Student: Which surface does this nanobody cover on its target, an HxlR-family DNA-binding transcriptional regulator from Amycolatopsis?

Target: MTPQYRALLQILANKWSAPIIAELEKGPKRFGELRHNLLGVNPKVLVQTLRRLEEFGLVERKIYPTVPLHVEYSLTELGHRSTEPLRAVLAWAENYVDRCRPSTASSASLRVPAGRQPARPCPCRARTRAPS

Starting binder: QVQLVESGGGLVQPGGSLRLSCVASGFTEKDYYANWFRQAPGKEREFVAGVRSSDDYTYYADSVKGRFTVSRDDAKNTVYLQMNSLKPEDTGVYYCKRVPENSPNPLWGQGTQVTVSS

Here is the predicted structure of the unmutated complex.
């Protein structure tokens, strides 16, 4: 696996990448619309994640010369194609949590503590801490 | 029942024009995105064009800019794709998709065939 592919996988694994792609799959959105729909996202984290997605060609940013300045984000063609693989991985992870019983969590819940994301994939990894 | 039905596809010569219609029934959301996708045989479905209903902002794939136009008729709950200067590369099944602005649930049509051939 080349360093370039590793970096792509790291951004796609970011907490906010899939939610951002899902929102932009609907159509172009302004930064404020994304922040409003992605409850709990830190604006600095949102900007950083969007820039990373743009660097990898999944998201594009368009600046409209209006007053005030108008900036919108949209999926590129490659970004649209990324939705199916991401959806497949998330579906597999959800199915894994439903069928798997954590070996280290004798009384712990099988649920992800934050939101609807599955959590209990690995006994050596605590369910209460999501990657950032 | 909520559904989208595409129509207006057919066989047309290169340089010709077609207008696709996407009629929504049972869809009552005022604010939505309406997008057109197409899929050629053996290829992945690709984005073509769309419109954001709240302000009628239209957006296009580079391959169709200047040739295709999206429009809406709210009274008929219909979204159109006017396709001009058609090329053989535009051949494929065209699908419409609607997504309410405040809902994650997309609605897809069944598709209409467009064939550009001499």
């Amino acid at each position: 696996m080349t360093p370039q592919y590793r970096a792509l996988l790291q951004i796609l694994a970011n907490k906010w990448s899939a939610p951002i792609i899902a929102e932009l799959e609907k159509g172009p959105k302004r930064f404020g619309e994304l922040r409003h729909n992605l409850l709990g996202v830190n604006p600095k984290v949102l900007v950083q994640t969007l820039r990373r997605l743009e660097e990898f060609g999944l998201v594009e940013r368009k600046i409209y010369p209006t007053v005030p300045l108008h900036v919108e984000y949209s999926l590129t063609e490659l970004g649209h194609r990324s939705t199916e693989p991401l959806r497949a991985v998330l579906a597999w992870a959800e199915n894994y949590v439903d069928r798997c019983r954590p070996s280290t969590a004798s009384s712990a819940s099988l649920r992800v503590p934050a939101g609807r994301q599955p959590a209990r994939p690995c006994p050596c990894r605590a369910r209460t801490r999501a990657p950032s | 029942q909520v559904q989208l039905v595409e129509s207006g596809g057919g066989l047309v010569q290169p340089g010709g024009s077609l207008r696709l219609s996407c009629v929504a029934s049972g869809f009552t959301e005022k604010d939505y995105y309406a997008n057109w996708f197409r899929q050629a045989p053996g290829k992945e479905r690709e984005f073509v064009a769309g419109v954001r209903s709240s302000d009628d902002y239209t957006y296009y794939a580079d391959s169709v800019k200047g040739r295709f136009t999206v429009s809406r008729d709210d009274a008929k709950n219909t979204v159109y794709l006017q396709m001009n200067s058609l090329k053989p590369e535009d051949t494929g099944v065209y699908y419409c998709k609607r997504v309410p602005e405040n809902s994650p649930n997309p609605l897809w049509g069944q598709g209409t065939q467009v064939t550009v051939s001499s």

Tutor: The patch to watch spans helices, a short loop and neighboring strands. Every structure here is computed, as is every verdict on binding, and nothing is measured. Numbering runs sequentially along each chain, without an antibody scheme. The starting binder, our initial working design, has no reliable pose, so its contacts are unknown.

Student: Round one makes the binder substitutions Y59→L in CDR2 and P100→S in CDR3. Does it bind more tightly?

Tutor: No, less tightly, by prediction. It has no dependable pose either, so contacts cannot say why.

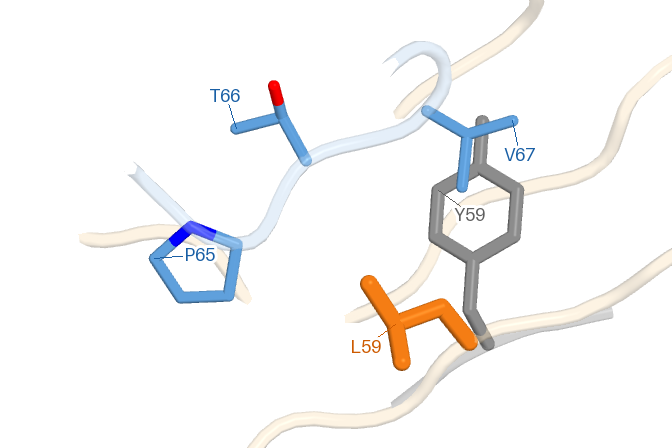
Y59→L near target P65, T66 and V67, with the old binder overlaid on the new pose (old side chain gray, new orange, target residues blue). Only one of the repeated predictions is pictured each time, with dashes for its possible hydrogen bonds; the text goes by what most predictions agree on, which may be fewer bonds.

Student: With E101→Q in CDR3, does the binder hold on differently?

Tutor: Yes, it is predicted to lose hold. A negative charge goes, but its partners, if any, are unknown.

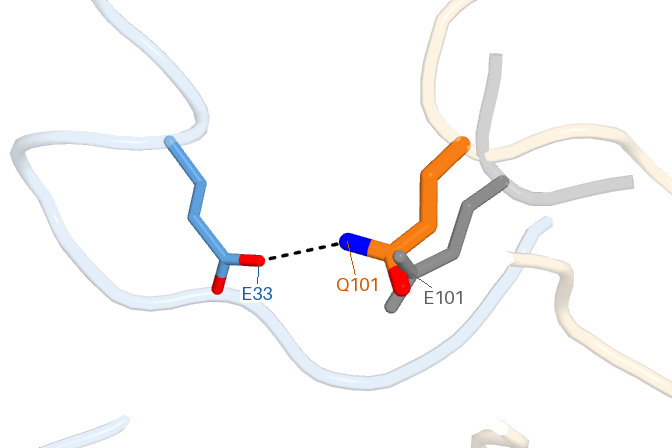
E101→Q near target E33.

Student: Would Y33→E in CDR1 bind weaker or stronger?

Tutor: Weaker, the prediction says. An acid replaces an aromatic ring, and the placement stays uncertain.

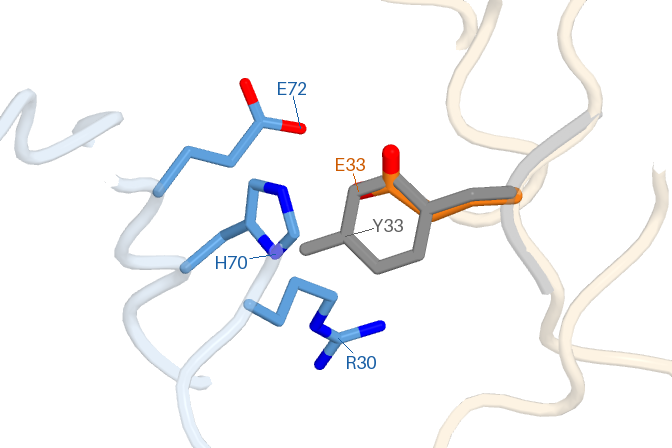
Y33→E near target R30, H70 and E72, old binder overlaid.

Student: What happens to affinity with D31→N in CDR1 and V99→L in CDR3?

Tutor: Predicted affinity falls. The lost charge and added bulk cannot be judged separately.

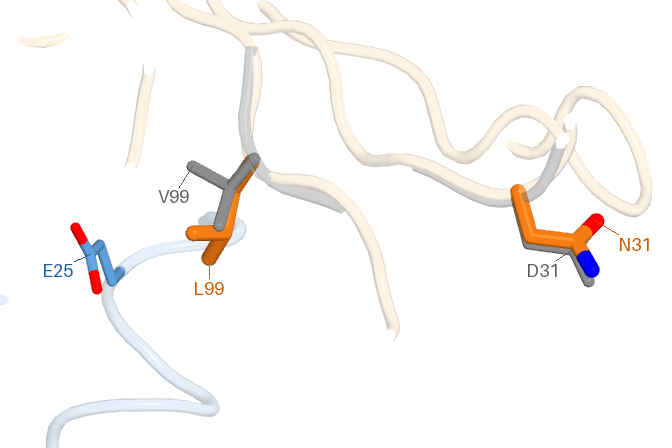
D31→N and V99→L with target E25, old binder overlaid.

Student: Does Y33→F, with P104→A in CDR3, bind more tightly?

Tutor: No, less tightly in the model. A hydroxyl and a rigid proline go together, and no clear pose emerges.

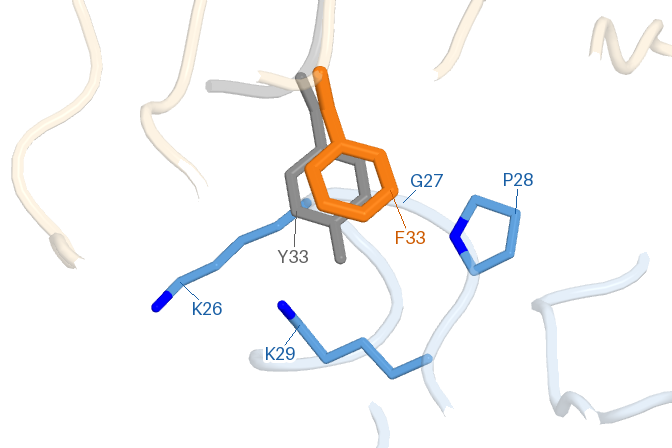
Y33→F near target K26 through K29.

Student: Do R52→M in CDR2 and P100→R change the hold?

Tutor: Yes, the modelled hold loosens. This moves a positive charge between loops, with no trustworthy contacts to interpret.

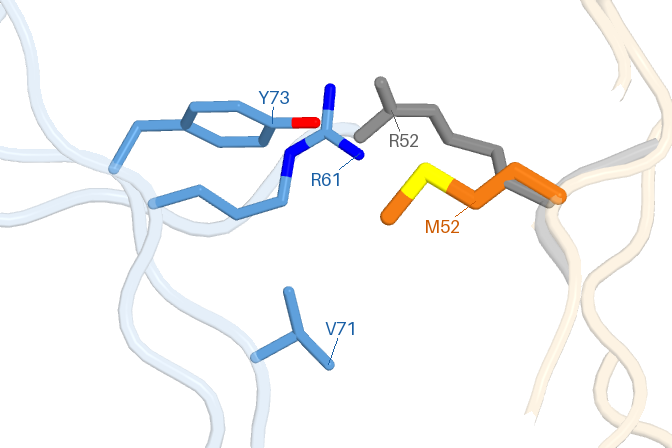
R52→M near target R61, V71 and Y73, old binder overlaid.

Student: Is N35→L in CDR1 weaker or stronger?

Tutor: Weaker, as computed. Leucine lacks asparagine's hydrogen-bonding amide, though without a firm pose that explanation is a guess.

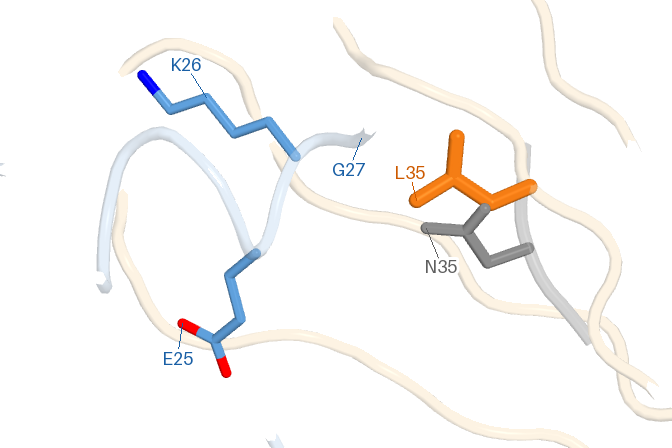
N35→L near target E25, K26 and G27.

Student: What does Y33→L do to affinity?

Tutor: Predicted affinity drops. Staying hydrophobic without the ring does not settle the pose.

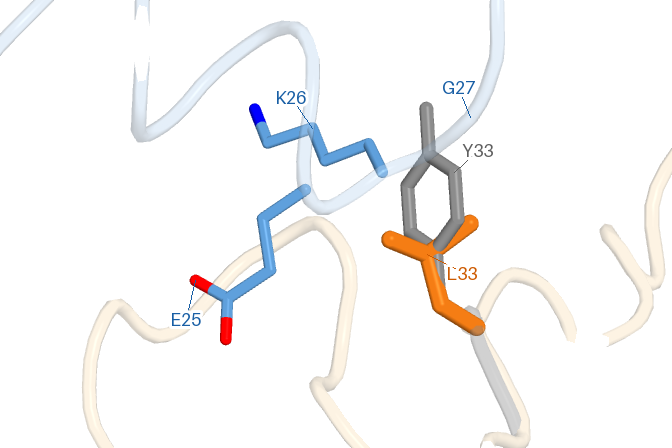
Y33→L near target E25, K26 and G27, old binder overlaid.

Student: Does Y59→F, with K97→G in CDR3, bind more tightly?

Tutor: No, less tightly by prediction, again without a convincing pose. The working design is still the starting sequence.

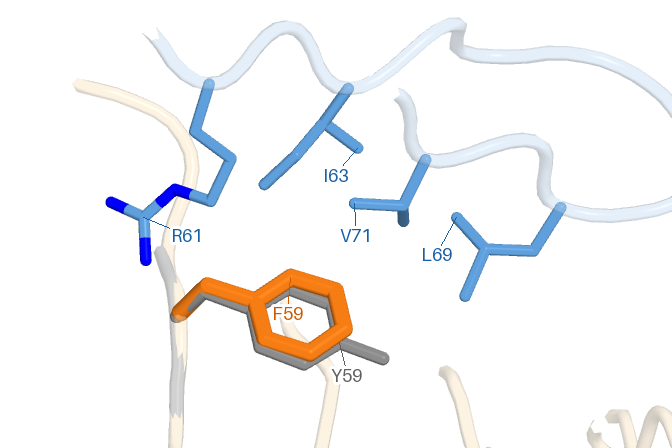
Y59→F near target R61, I63, L69 and V71, old binder overlaid.

Student: Does Y57→M in CDR2 alter the hold?

Tutor: Yes, it is predicted to hold better, and becomes the working design. A credible pose appears, with M57 against target loop residue P28 and strand residue E72. Flexible methionine may fit there more easily, but there is no earlier pose to compare.

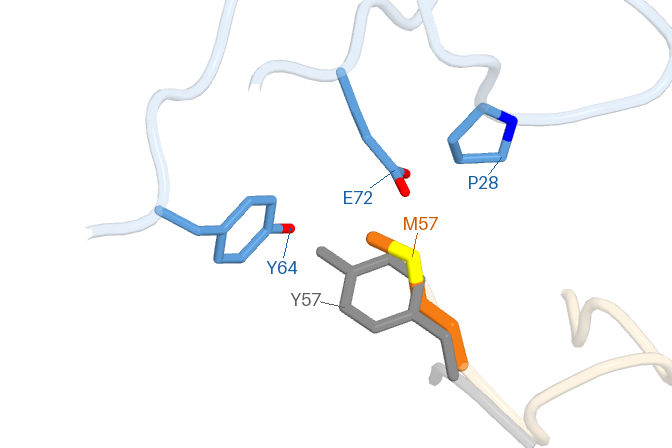
Y57→M with target P28, Y64 and E72.

Student: Next come Y33→W and V99→G. What do the old residues touch, and is the variant weaker or stronger?

Tutor: Binder Y33 rests on target K26, G27 and P28, hydrogen-bonding to K29 and the P28 backbone, while V99 leans on K26. The variant is predicted to be far stronger, so both substitutions carry forward.

The pose shifts. W33 lies against target E25 and K26, and G99 has no stable contact. Binder N35 moves its hydrogen bond from the K26 backbone to that of E25, and framework F37 and E44 reach target H80 and R81. Binder R52 loses a salt bridge to E72, which M57 also leaves. A larger ring or the room freed by glycine may allow this seating, but neither is isolated.

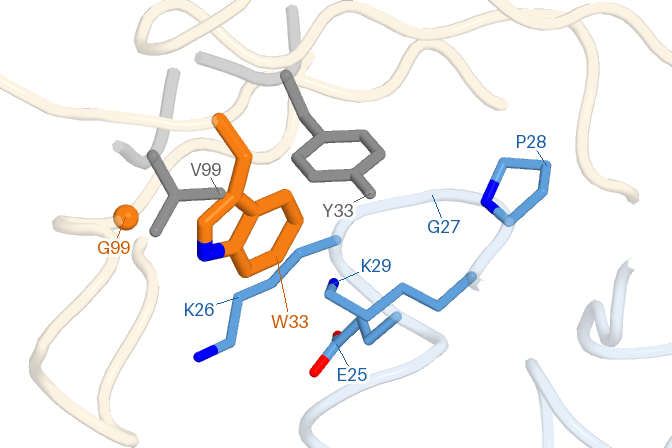
Y33→W and V99→G with target E25 through K29.

Student: What happens to affinity with R52→D?

Tutor: Binder R52 hydrogen-bonds to the backbone of target K26 and P28, despite the like charge of K29 nearby. Predicted affinity falls sharply, and the pose becomes unreliable. Aspartate might seem to suit K29, but it is short and cannot donate those bonds, which probably matter more.

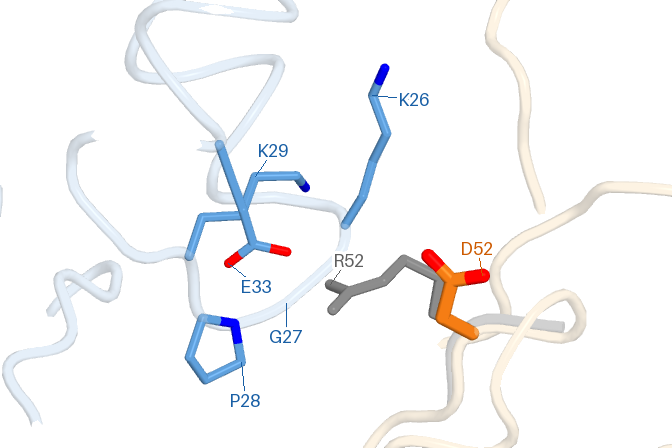
R52→D overlaid on the earlier pose, with target K26 through K29 and E33.

Student: Does R52→N, replacing the same arginine, bind more tightly?

Tutor: No, far less tightly in the model. N52 keeps the bond to the K26 backbone but loses the one to P28. Arginine's reach and multiple donors seem needed to span both.

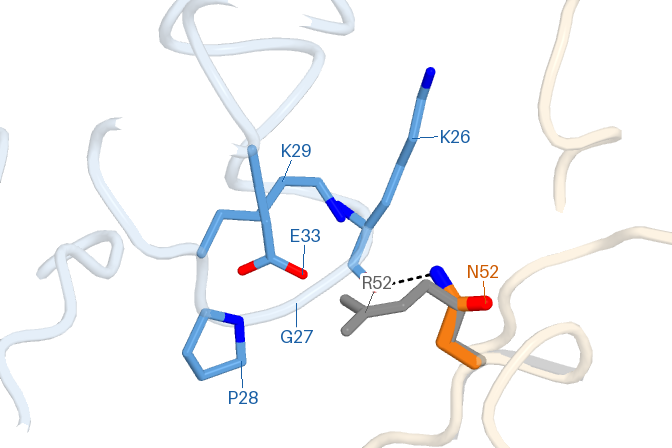
R52→N with target K26 through K29 and E33.

Student: Do W33→E and Y59→F change the hold?

Tutor: Binder W33 sits on target E25 and K26, while Y59 covers G27 and P28 and hydrogen-bonds to the K26 backbone. The predicted hold is much worse, with no reliable pose. An acid near E25 or the missing tyrosine hydroxyl could each be responsible.

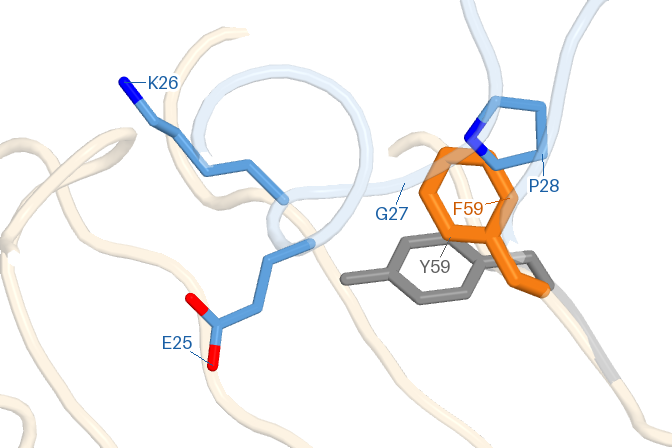
Y59→F overlaid on the earlier pose, with target E25 through P28.

Student: Would R52→I, with P106→Q in CDR3, be weaker or stronger?

Tutor: R52 bridges the target's K26 and P28 backbone, and P106 nestles against target R87. Far weaker is the prediction, and the pose is again uncertain. Isoleucine cannot donate side-chain hydrogen bonds, consistent with the other losses at 52, though Q106 may contribute.

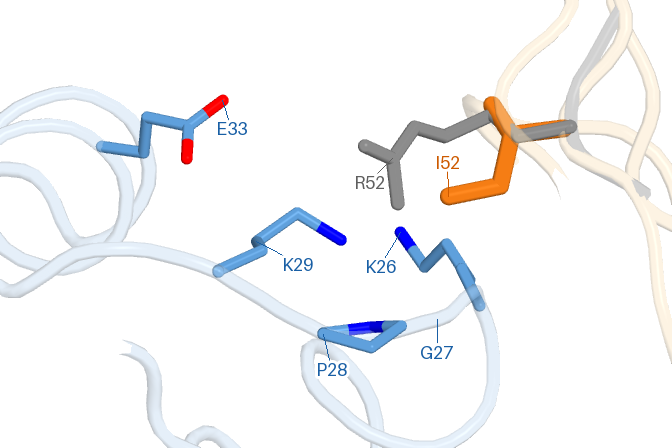
R52→I overlaid on the earlier pose, with target K26 through K29 and E33.

Student: What happens to affinity with W33→Y, plus N105→S in CDR3?

Tutor: W33 contacts target E25 and K26, and N105 only grazes R87. Predicted affinity holds about steady, so the working design stays. Y33 covers the same pair and adds a hydrogen bond to E25, while S105 has no lasting contact. Either ring seems acceptable, hinting that G99 mattered in the earlier gain.

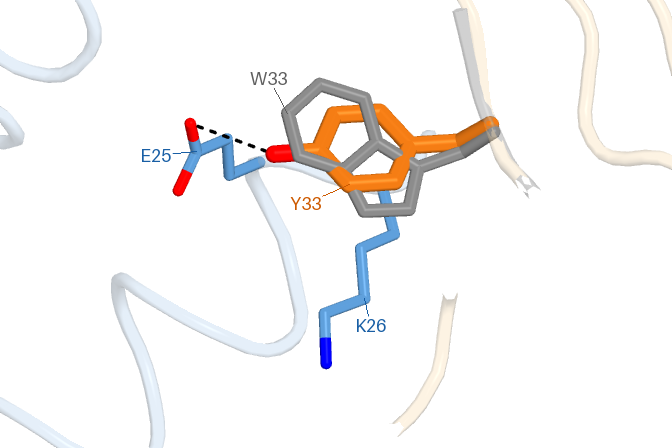
W33→Y with target E25 and K26.

Student: Does M57→Y with P104→S bind more tightly?

Tutor: Binder M57 touches target P28, and the P104 backbone hydrogen-bonds to R87. Yes, more tightly by prediction, and both carry forward. Y57 keeps P28 and adds a hydrogen bond to E72, while S104 keeps the backbone bond. Methionine was favored earlier, so tyrosine may suit only the shifted pose, or serine may supply the gain.

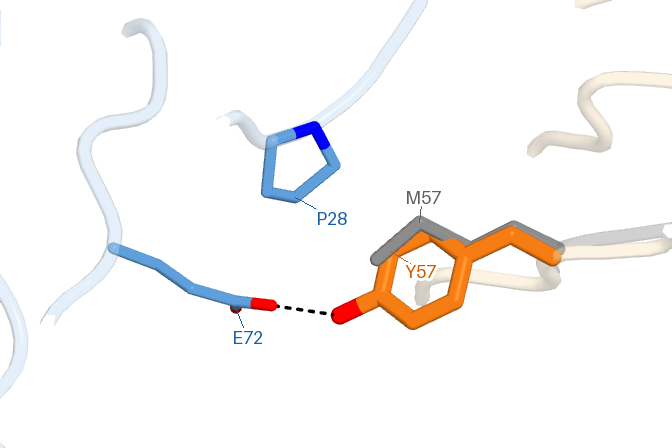
M57→Y with target P28 and E72.

Student: Do P100→S and N102→D, both in CDR3, change the hold?

Tutor: Neither old residue consistently touches the target. The predicted hold is about the same, so neither substitution is kept. The new residues also stay clear. Elsewhere, binder E44 and E101 gain salt bridges to target R81 and K26, and Y59 meets K26, without any evident benefit.

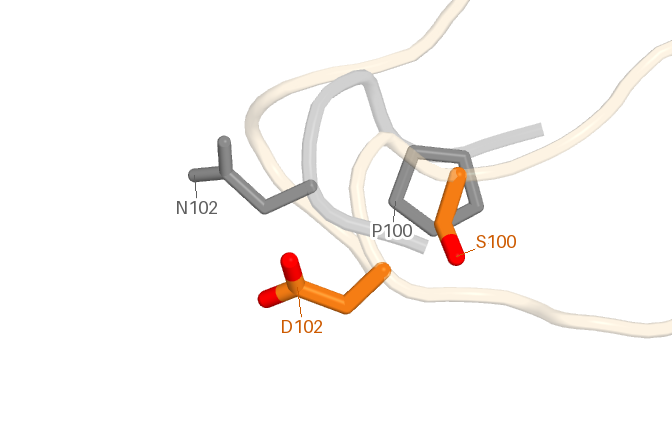
P100→S and N102→D, with no target residue close enough to draw.

Student: Which design is best overall?

Tutor: The one from round seventeen, which has a confident interface and is predicted to bind far better than the start. It carries Y33→W, V99→G and P104→S, with Y57 restored.

Final binder: QVQLVESGGGLVQPGGSLRLSCVASGFTEKDYWANWFRQAPGKEREFVAGVRSSDDYTYYADSVKGRFTVSRDDAKNTVYLQMNSLKPEDTGVYYCKRGPENSSNPLWGQGTQVTVSS

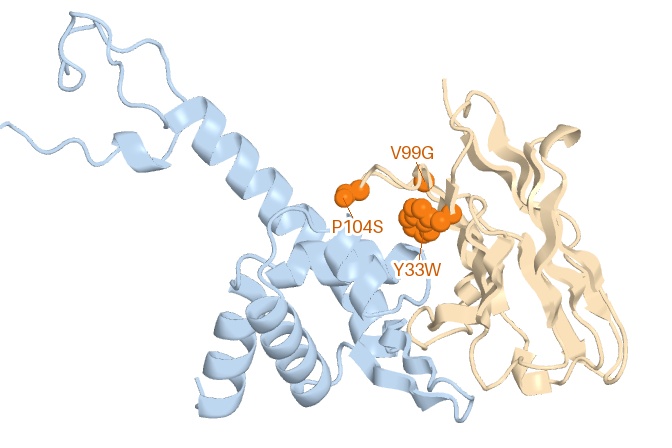
The final complex, target pale blue and binder pale orange, with side chains that differ from the start as orange spheres.

Student: So what does this target want from a binder?

Tutor: The predictions favor gripping the target's E25 to P28 stretch, largely through its backbone. That means arginine at binder 52, tryptophan or tyrosine at 33, N35's amide, and tyrosines at 57 and 59 against P28, with Y57 reaching E72. Glycine at 99 and serine at 104 accompany gains, though neither is tested alone.

Along the target helix, binder F37 and F47 cover H80, W108 hydrogen-bonds to E84, and P106 meets R87, while K97 forms salt bridges with both E25 and E84. That side rests mostly on modelled contacts rather than individual substitutions.

The predictions disfavor shorter or nonpolar side chains at 52 and an acid at 33. They also caution against choosing by charge alone, since R52 is favored even beside target K29.